Engineer: The target is the PWI domain of the Schizosaccharomyces pombe protein C825.05c: STKFPASYDTKVDMKKVNIEVLKPWIATRLNELIGFEDEVVINFVYGMLEEAVEASKTSDSQNESTLDPRKVQLNLTGFLESNATAFTEELWSLIISASQNQYGIPEKFILE

The starting design is a 70-residue minibinder: GKSEIEIEVEGFADRVERNLLTLEEAKGIESDLLAKLIKSTDPKVREIVYMVAQAFRLARRQHAERLAAQ

The two are predicted to dock like this:
């Protein structure tokens, strides 16, 4: 069976994450992994995040994540193949970090 | 009957086969199909949408490579 990183078990309130800050990183990283700018894949990732944020606004449960990194990884395997794991782990780490401060910005993006 | 998304995918496949789509139209339709996939639980729809999107991704890569070689 497939084992996912322990971090995939972390619950994230997507309302706390500023996905607009993530979008440039997503585009750049996908271009690196794919080898060219693929608007279809980029917009697919944006769509998954946008849907998760919107779903989070209508959820009554503070303990429920509306984005499942396992599903994100599965959804991206057809486009990224073996790179889907690395991309998804990196993205999820940024999302967790962003959810943990008042600005919704990953710590890595805050120089200093 | 067929579901609405199965009808959409079949219509898209037909237009591609008949060379009735521009690259921009194909990208738009692919994006719309993937947006529907985000909300779908049907694994057959997932497989078909990925196959279509993957085929156009490959075509765009090949086109870019040919232009770079000129």
């Amino acid at each position: 069976s497939t084992k996912f990183p322990a971090s995939y078990d972390t619950k994230v309130d997507m309302k706390k994450v500023n996905i607009e800050v993530l979008k440039p990183w997503i585009a750049t990283r996908l271009n690196e992994l794919i080898g060219f700018e693929d608007e279809v894949v980029i917009n697919f990732v944006y769509g998954m995040l946008e849907e998760a944020v919107e779903a989070s606004k209508t959820s009554d449960s503070q303990n429920e994540s509306t984005l499942d990194p396992r599903k994100v990884q599965l959804n991206l395997t057809g486009f990224l193949e073996s790179n889907a794991t690395a991309f998804t782990e990196e993205l999820w780490s940024l999302i967790i970090s962003a959810s943990q401060n008042q600005y919704g910005i990953p710590e890595k993006f805050i120089l200093e | 009957g067929k579901s609405e998304i199965e009808i959409e995918v079949e219509g898209f496949a037909d237009r591609v086969e008949r060379n009735l789509l521009t690259l921009e139209e194909a990208k738009g339709i692919e994006s719309d199909l993937l947006a529907k996939l985000i909300k779908s639980t049907d694994p057959k729809v997932r497989e078909i949408v990925y196959m279509v999107a993957q085929a156009f991704r490959l075509a765009r890569r090949q086109h870019a490579e040919r232009l770079a070689a000129q």

How does it sit?

Analyst: Every structure and binding outcome here is computed rather than measured. On binder helix 2, Leu34, Leu37 and Ile38 gather around target Phe44, and Lys27 forms a salt bridge with target Glu39. On helix 3, Tyr50, Ala53 and Arg57 meet target Phe79, Arg46 hydrogen-bonds to target Asn75, and Arg60 pairs with target Asp38. This is our template until a mutant outranks it.

Engineer: Which way, if any, does R57I move binding?

Analyst: It is predicted to stay put. Arg57 rests against target Phe79 and hydrogen-bonds to its backbone, while isoleucine finds no lasting partner. Those arginine contacts therefore seem dispensable.

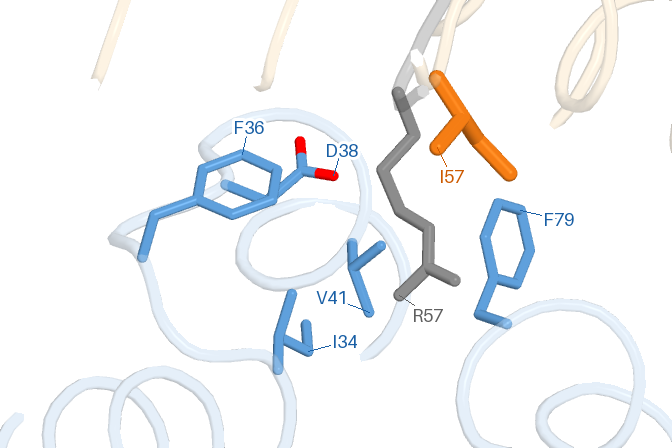
R57I, old side chain gray and new orange, with target residues including Phe36 and Phe79 in blue. These views use one predicted model apiece and draw its polar contacts as dashes; the discussion ignores those that don't recur across predictions.

Engineer: How does L34W+R61M rank against the template?

Analyst: The template is predicted to bind more strongly. Its Leu34 lies against target Phe44 and Phe79, and its Arg61 touches target Phe36 and bonds to the target's Ile34 backbone. The mutant cannot be placed reliably. Tryptophan may be too bulky, but either change could be responsible.

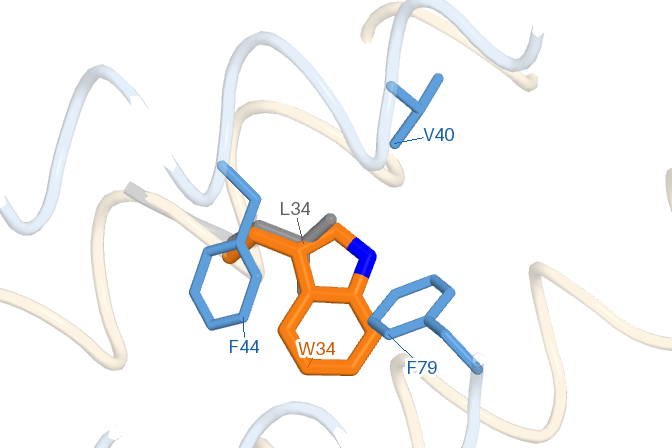
L34W with target Val40, Phe44 and Phe79.

Engineer: Is Y50V+R61L a gain, a loss or neutral?

Analyst: Neutral, as modelled. Valine gives up tyrosine's contacts with target Phe44, Asn75 and Phe79 and only grazes Leu74, while binder Leu61 has no stable partner. The binder shifts, bringing Arg46 against target Lys71 and Leu74, which may compensate.

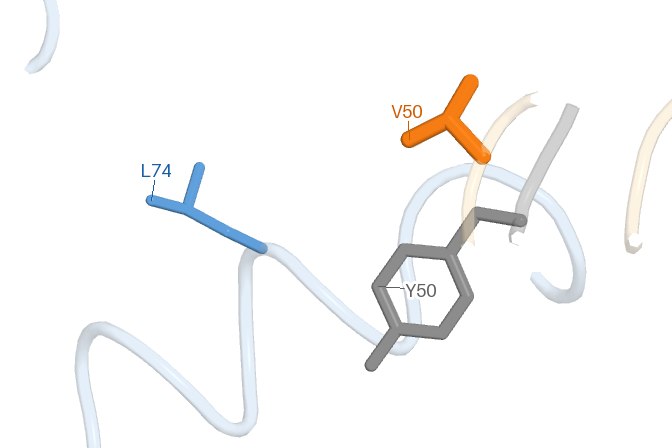
Y50V with target Leu74, the old binder overlaid on the new pose.

Engineer: True or false: S31Y+R57H strengthens binding.

Analyst: False; predicted binding is essentially unchanged. Where serine skims target Val40, tyrosine leans on it and hydrogen-bonds to target Glu39 and Asn43. Binder His57 bonds to target Asp38 instead of the Phe79 backbone. Losses elsewhere, including binder Leu34's contact with target Phe79, may offset these additions.

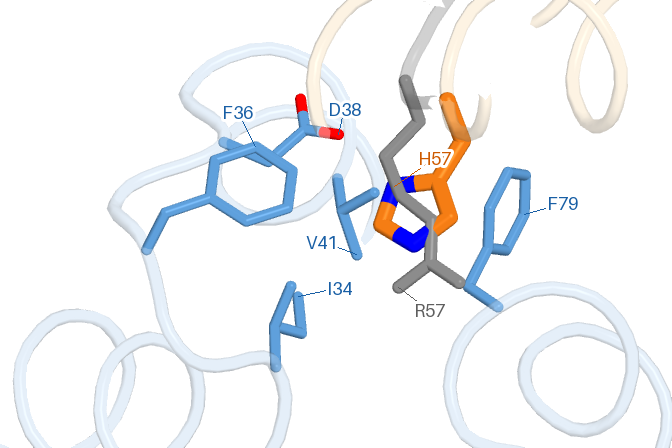
R57H with target Ile34, Phe36, Asp38 and Phe79.

Engineer: How would you characterise Q54K+R57K?

Analyst: Greatly improved predicted binding, so it becomes the template. Lys57 forms a salt bridge with target Glu81 and takes over Gln54's bond to the target's Gly78 backbone, while Lys54 has no regular partner. The binder shifts, setting Val49 against target Phe44 and Asn75 as its hydrogen bonds to Asn75 disappear. The charge pair and new packing plausibly help, though neither change is tested alone.

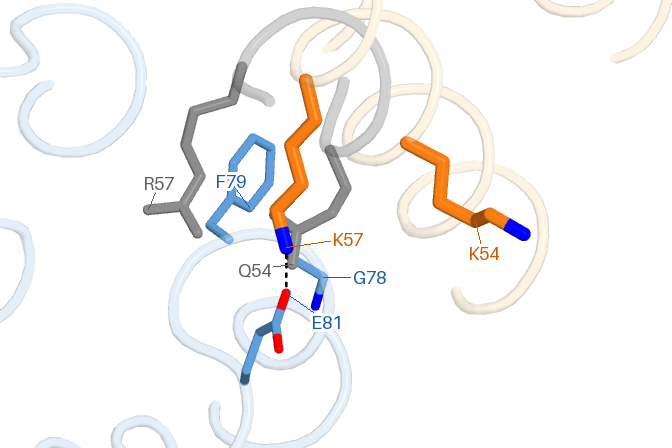
Q54K+R57K with target Gly78, Phe79 and Glu81, the old binder overlaid on the new pose.

Engineer: In what direction, if any, does D14E take binding?

Analyst: Sharply downward, in the prediction. Neither aspartate nor the longer glutamate keeps contact with the target from this spot on helix 1, and the contacts do not explain the drop.

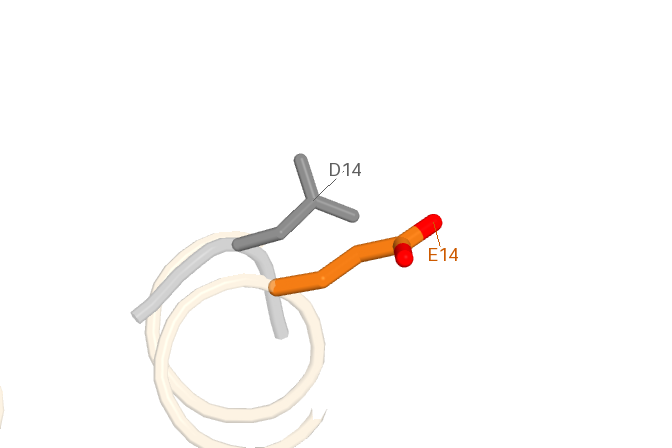
D14E, with no target residue near enough to draw.

Engineer: Which binds more strongly, E30Y or the template?

Analyst: The template is predicted to bind far more strongly. Binder Glu30, on helix 2, rests against target Val40, whereas the tyrosine mutant has no dependable placement. A large ring may fit poorly there.

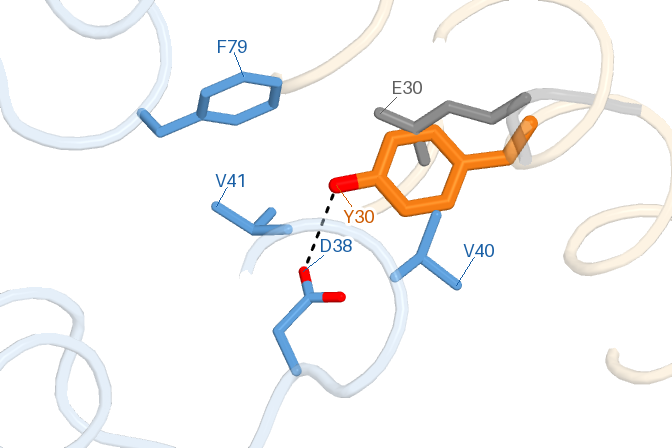
E30Y with target Asp38, Val40, Val41 and Phe79.

Engineer: Would you label K27E gain, loss or neutral?

Analyst: Probably a loss, by prediction. The template's Lys27 now only brushes target Glu39 and Val40. Glutamate settles against that valine, but may be disfavored because it brings negative charge near target Glu39.

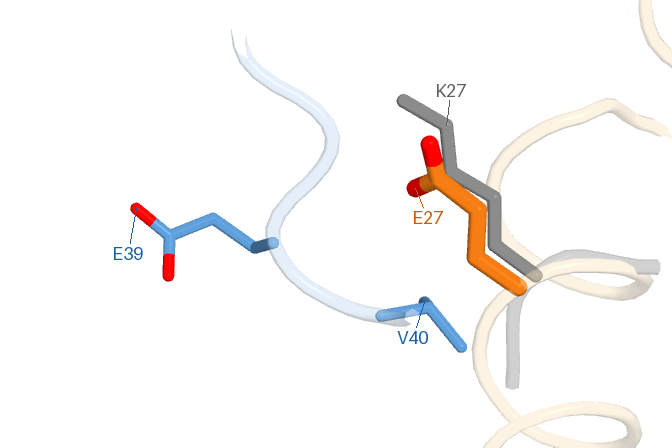
K27E with target Glu39 and Val40.

Engineer: True or false: K39Y+Y50Q strengthens binding.

Analyst: False; predicted binding gets weaker. Binder Tyr39 makes fuller contact with target Glu51 than lysine does. Gln50 replaces tyrosine's packing against target Gly78 with hydrogen bonds to the target's Leu74 and Gly78 backbone. Such bonds may not repay the cost of displacing water, but the two changes cannot be separated.

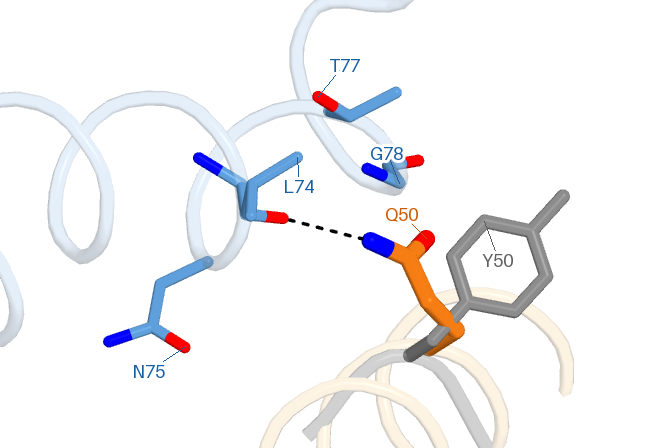
Y50Q with target Leu74, Asn75, Thr77 and Gly78.

Engineer: What is the binding outcome of K39R+K57S?

Analyst: Severely impaired, as computed. Arg39 gains a salt bridge to target Glu51, but Ser57 loses lysine's links to target Glu81 and Gly78. Binder Val49 also leaves target Phe44 and Asn75. These losses seem to outweigh the new bridge.

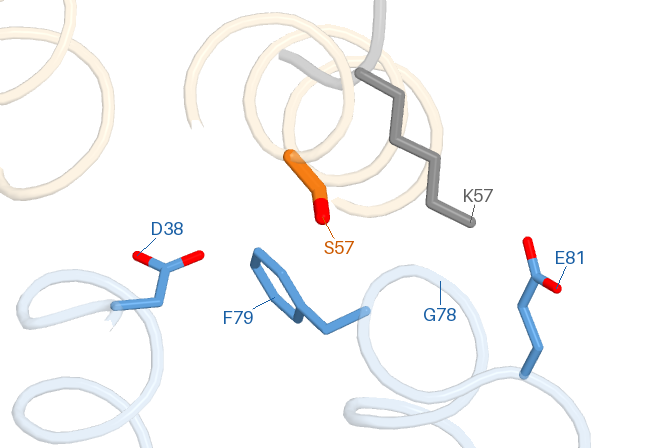
K57S with target Asp38, Gly78, Phe79 and Glu81.

Engineer: Which way, if any, does V49I+F56L move binding?

Analyst: Strongly upward in the prediction, making this the template. Ile49 keeps valine's contacts with target Phe44 and Asn75 while offering more nonpolar surface. Leu56 nestles against target Val40, where phenylalanine only grazes target Asp38. A closer hydrophobic fit along helix 3 is a likely reason, from either change or both.

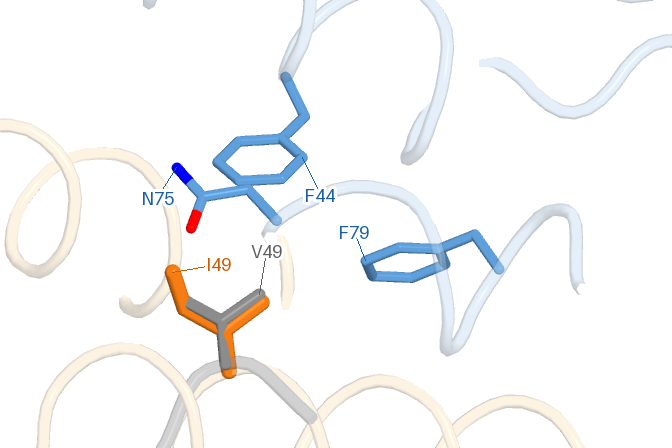
V49I with target Phe44, Asn75 and Phe79.

Engineer: Rank R46T against the template.

Analyst: The mutant is predicted to be stronger and becomes the template. Threonine retains arginine's contact with target Leu74 and adds a hydrogen bond to target Asn75. A polar side chain that can make that bond appears to suit this site.

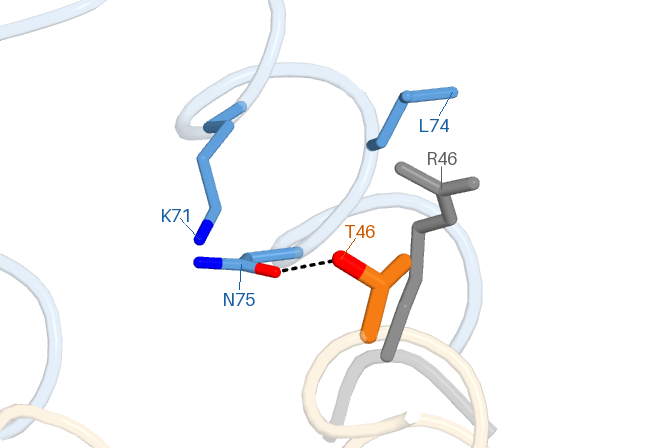
R46T with target Lys71, Leu74 and Asn75.

Engineer: Gain, loss or neutral for T46H+I49T?

Analyst: Neutral, by prediction. His46 keeps both of threonine's interactions and also reaches target Lys71, while Thr49 still meets target Phe44 and Asn75. The preserved contacts may explain the tie.

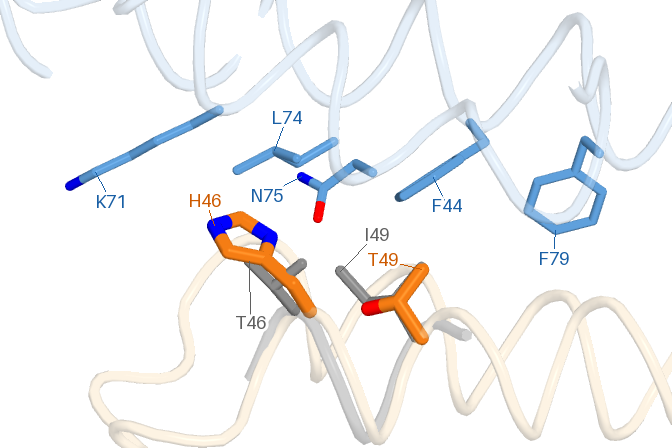
T46H+I49T with target Phe44, Lys71, Leu74 and Asn75.

Engineer: True or false: K27H+K57H strengthens binding.

Analyst: False; modelled binding is much weaker. The template's lysines pair with target Glu39 and Glu81, while the mostly uncharged histidines lie against target Val40 and Phe79. The binder also shifts, pulling Thr46 off target Leu74 and Asn75, and Ile49 off target Phe44. Lost charge and lost packing may both matter.

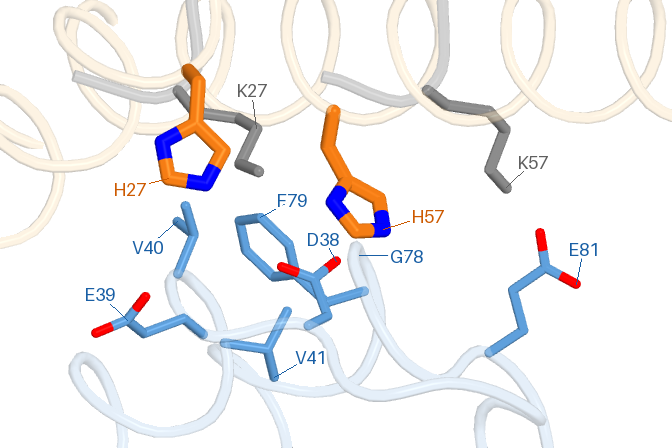
K27H+K57H with target Glu39, Val40, Phe79 and Glu81.

Engineer: Characterise E30W+L56V.

Analyst: Impaired predicted binding. Trp30 presses on target Val40, which glutamate only skims, but the shorter Val56 nearly loses leucine's contact with it. Binder Lys27 also leaves target Val40, and binder Arg60 leaves target Phe36. Added bulk at 30 or reduced reach at 56 could be the cause.

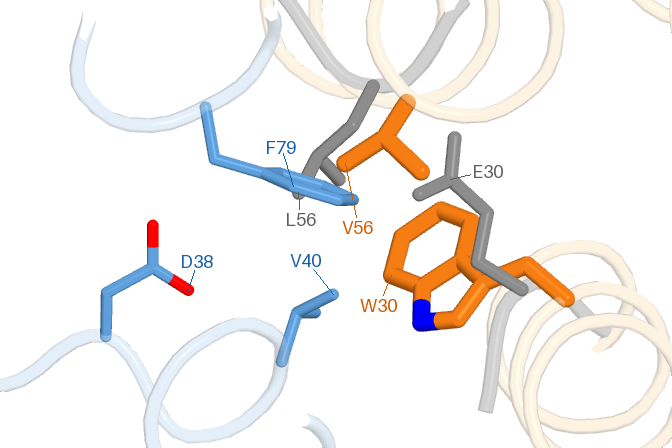
E30W+L56V with target Asp38, Val40 and Phe79.

Engineer: In what direction, if any, does T46E+K57Y move binding?

Analyst: None is predicted. Glu46 only brushes threonine's partners, target Leu74 and Asn75, and Tyr57 loses the bridge to target Glu81. Binder Lys27's bridge to target Glu39 goes too. Binder Leu56 gains contact with target Phe79, but the contacts do not readily explain the tie.

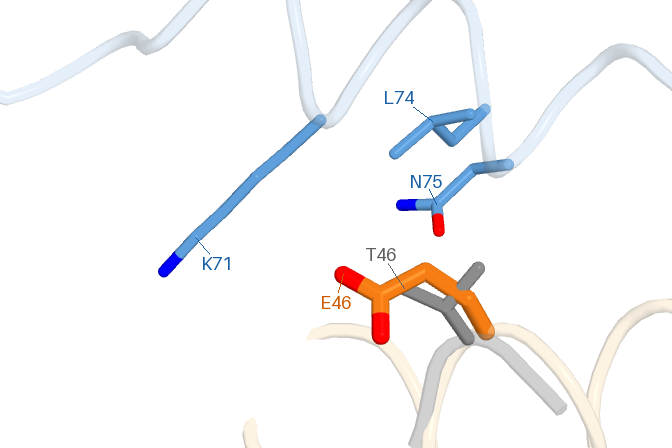
T46E with target Lys71, Leu74 and Asn75.

Engineer: Which design is best overall?

Analyst: The one carrying R46T+V49I+Q54K+F56L+R57K, predicted to bind far better than the start: GKSEIEIEVEGFADRVERNLLTLEEAKGIESDLLAKLIKSTDPKVTEIIYMVAKALKLARRQHAERLAAQ

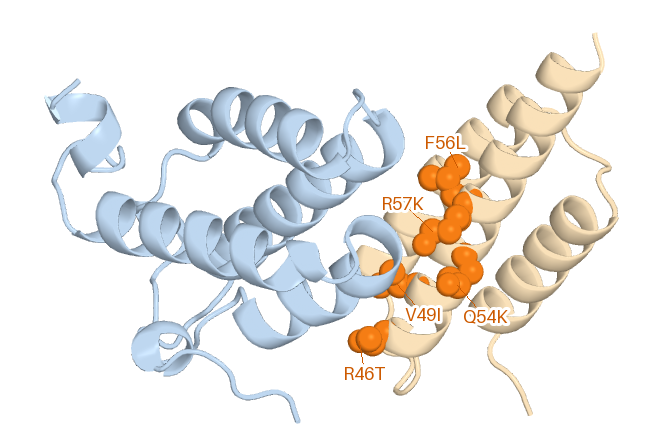
The final complex, target pale blue and binder pale orange, with side chains that differ from the start as orange spheres.

Engineer: What does this target want from a binder?

Analyst: The predictions favor aliphatic side chains on its hydrophobic patch: binder Leu34, Ile38 and Ile49 around target Phe44, binder Ala53 against target Phe79, and binder Leu56 against target Val40. Nearby, they favor a compact polar residue at binder position 46 for target Asn75, with binder Tyr50 over target Gly78.

Binder Lys27, Lys57 and Arg60 complement target Glu39, Glu81 and Asp38, although one mutant loses both lysine bridges at no predicted cost. The predictions discourage large aromatics at binder position 30, glutamate at 14 and probably at 27, and, from paired changes only, tryptophan at 34 and valine at 56.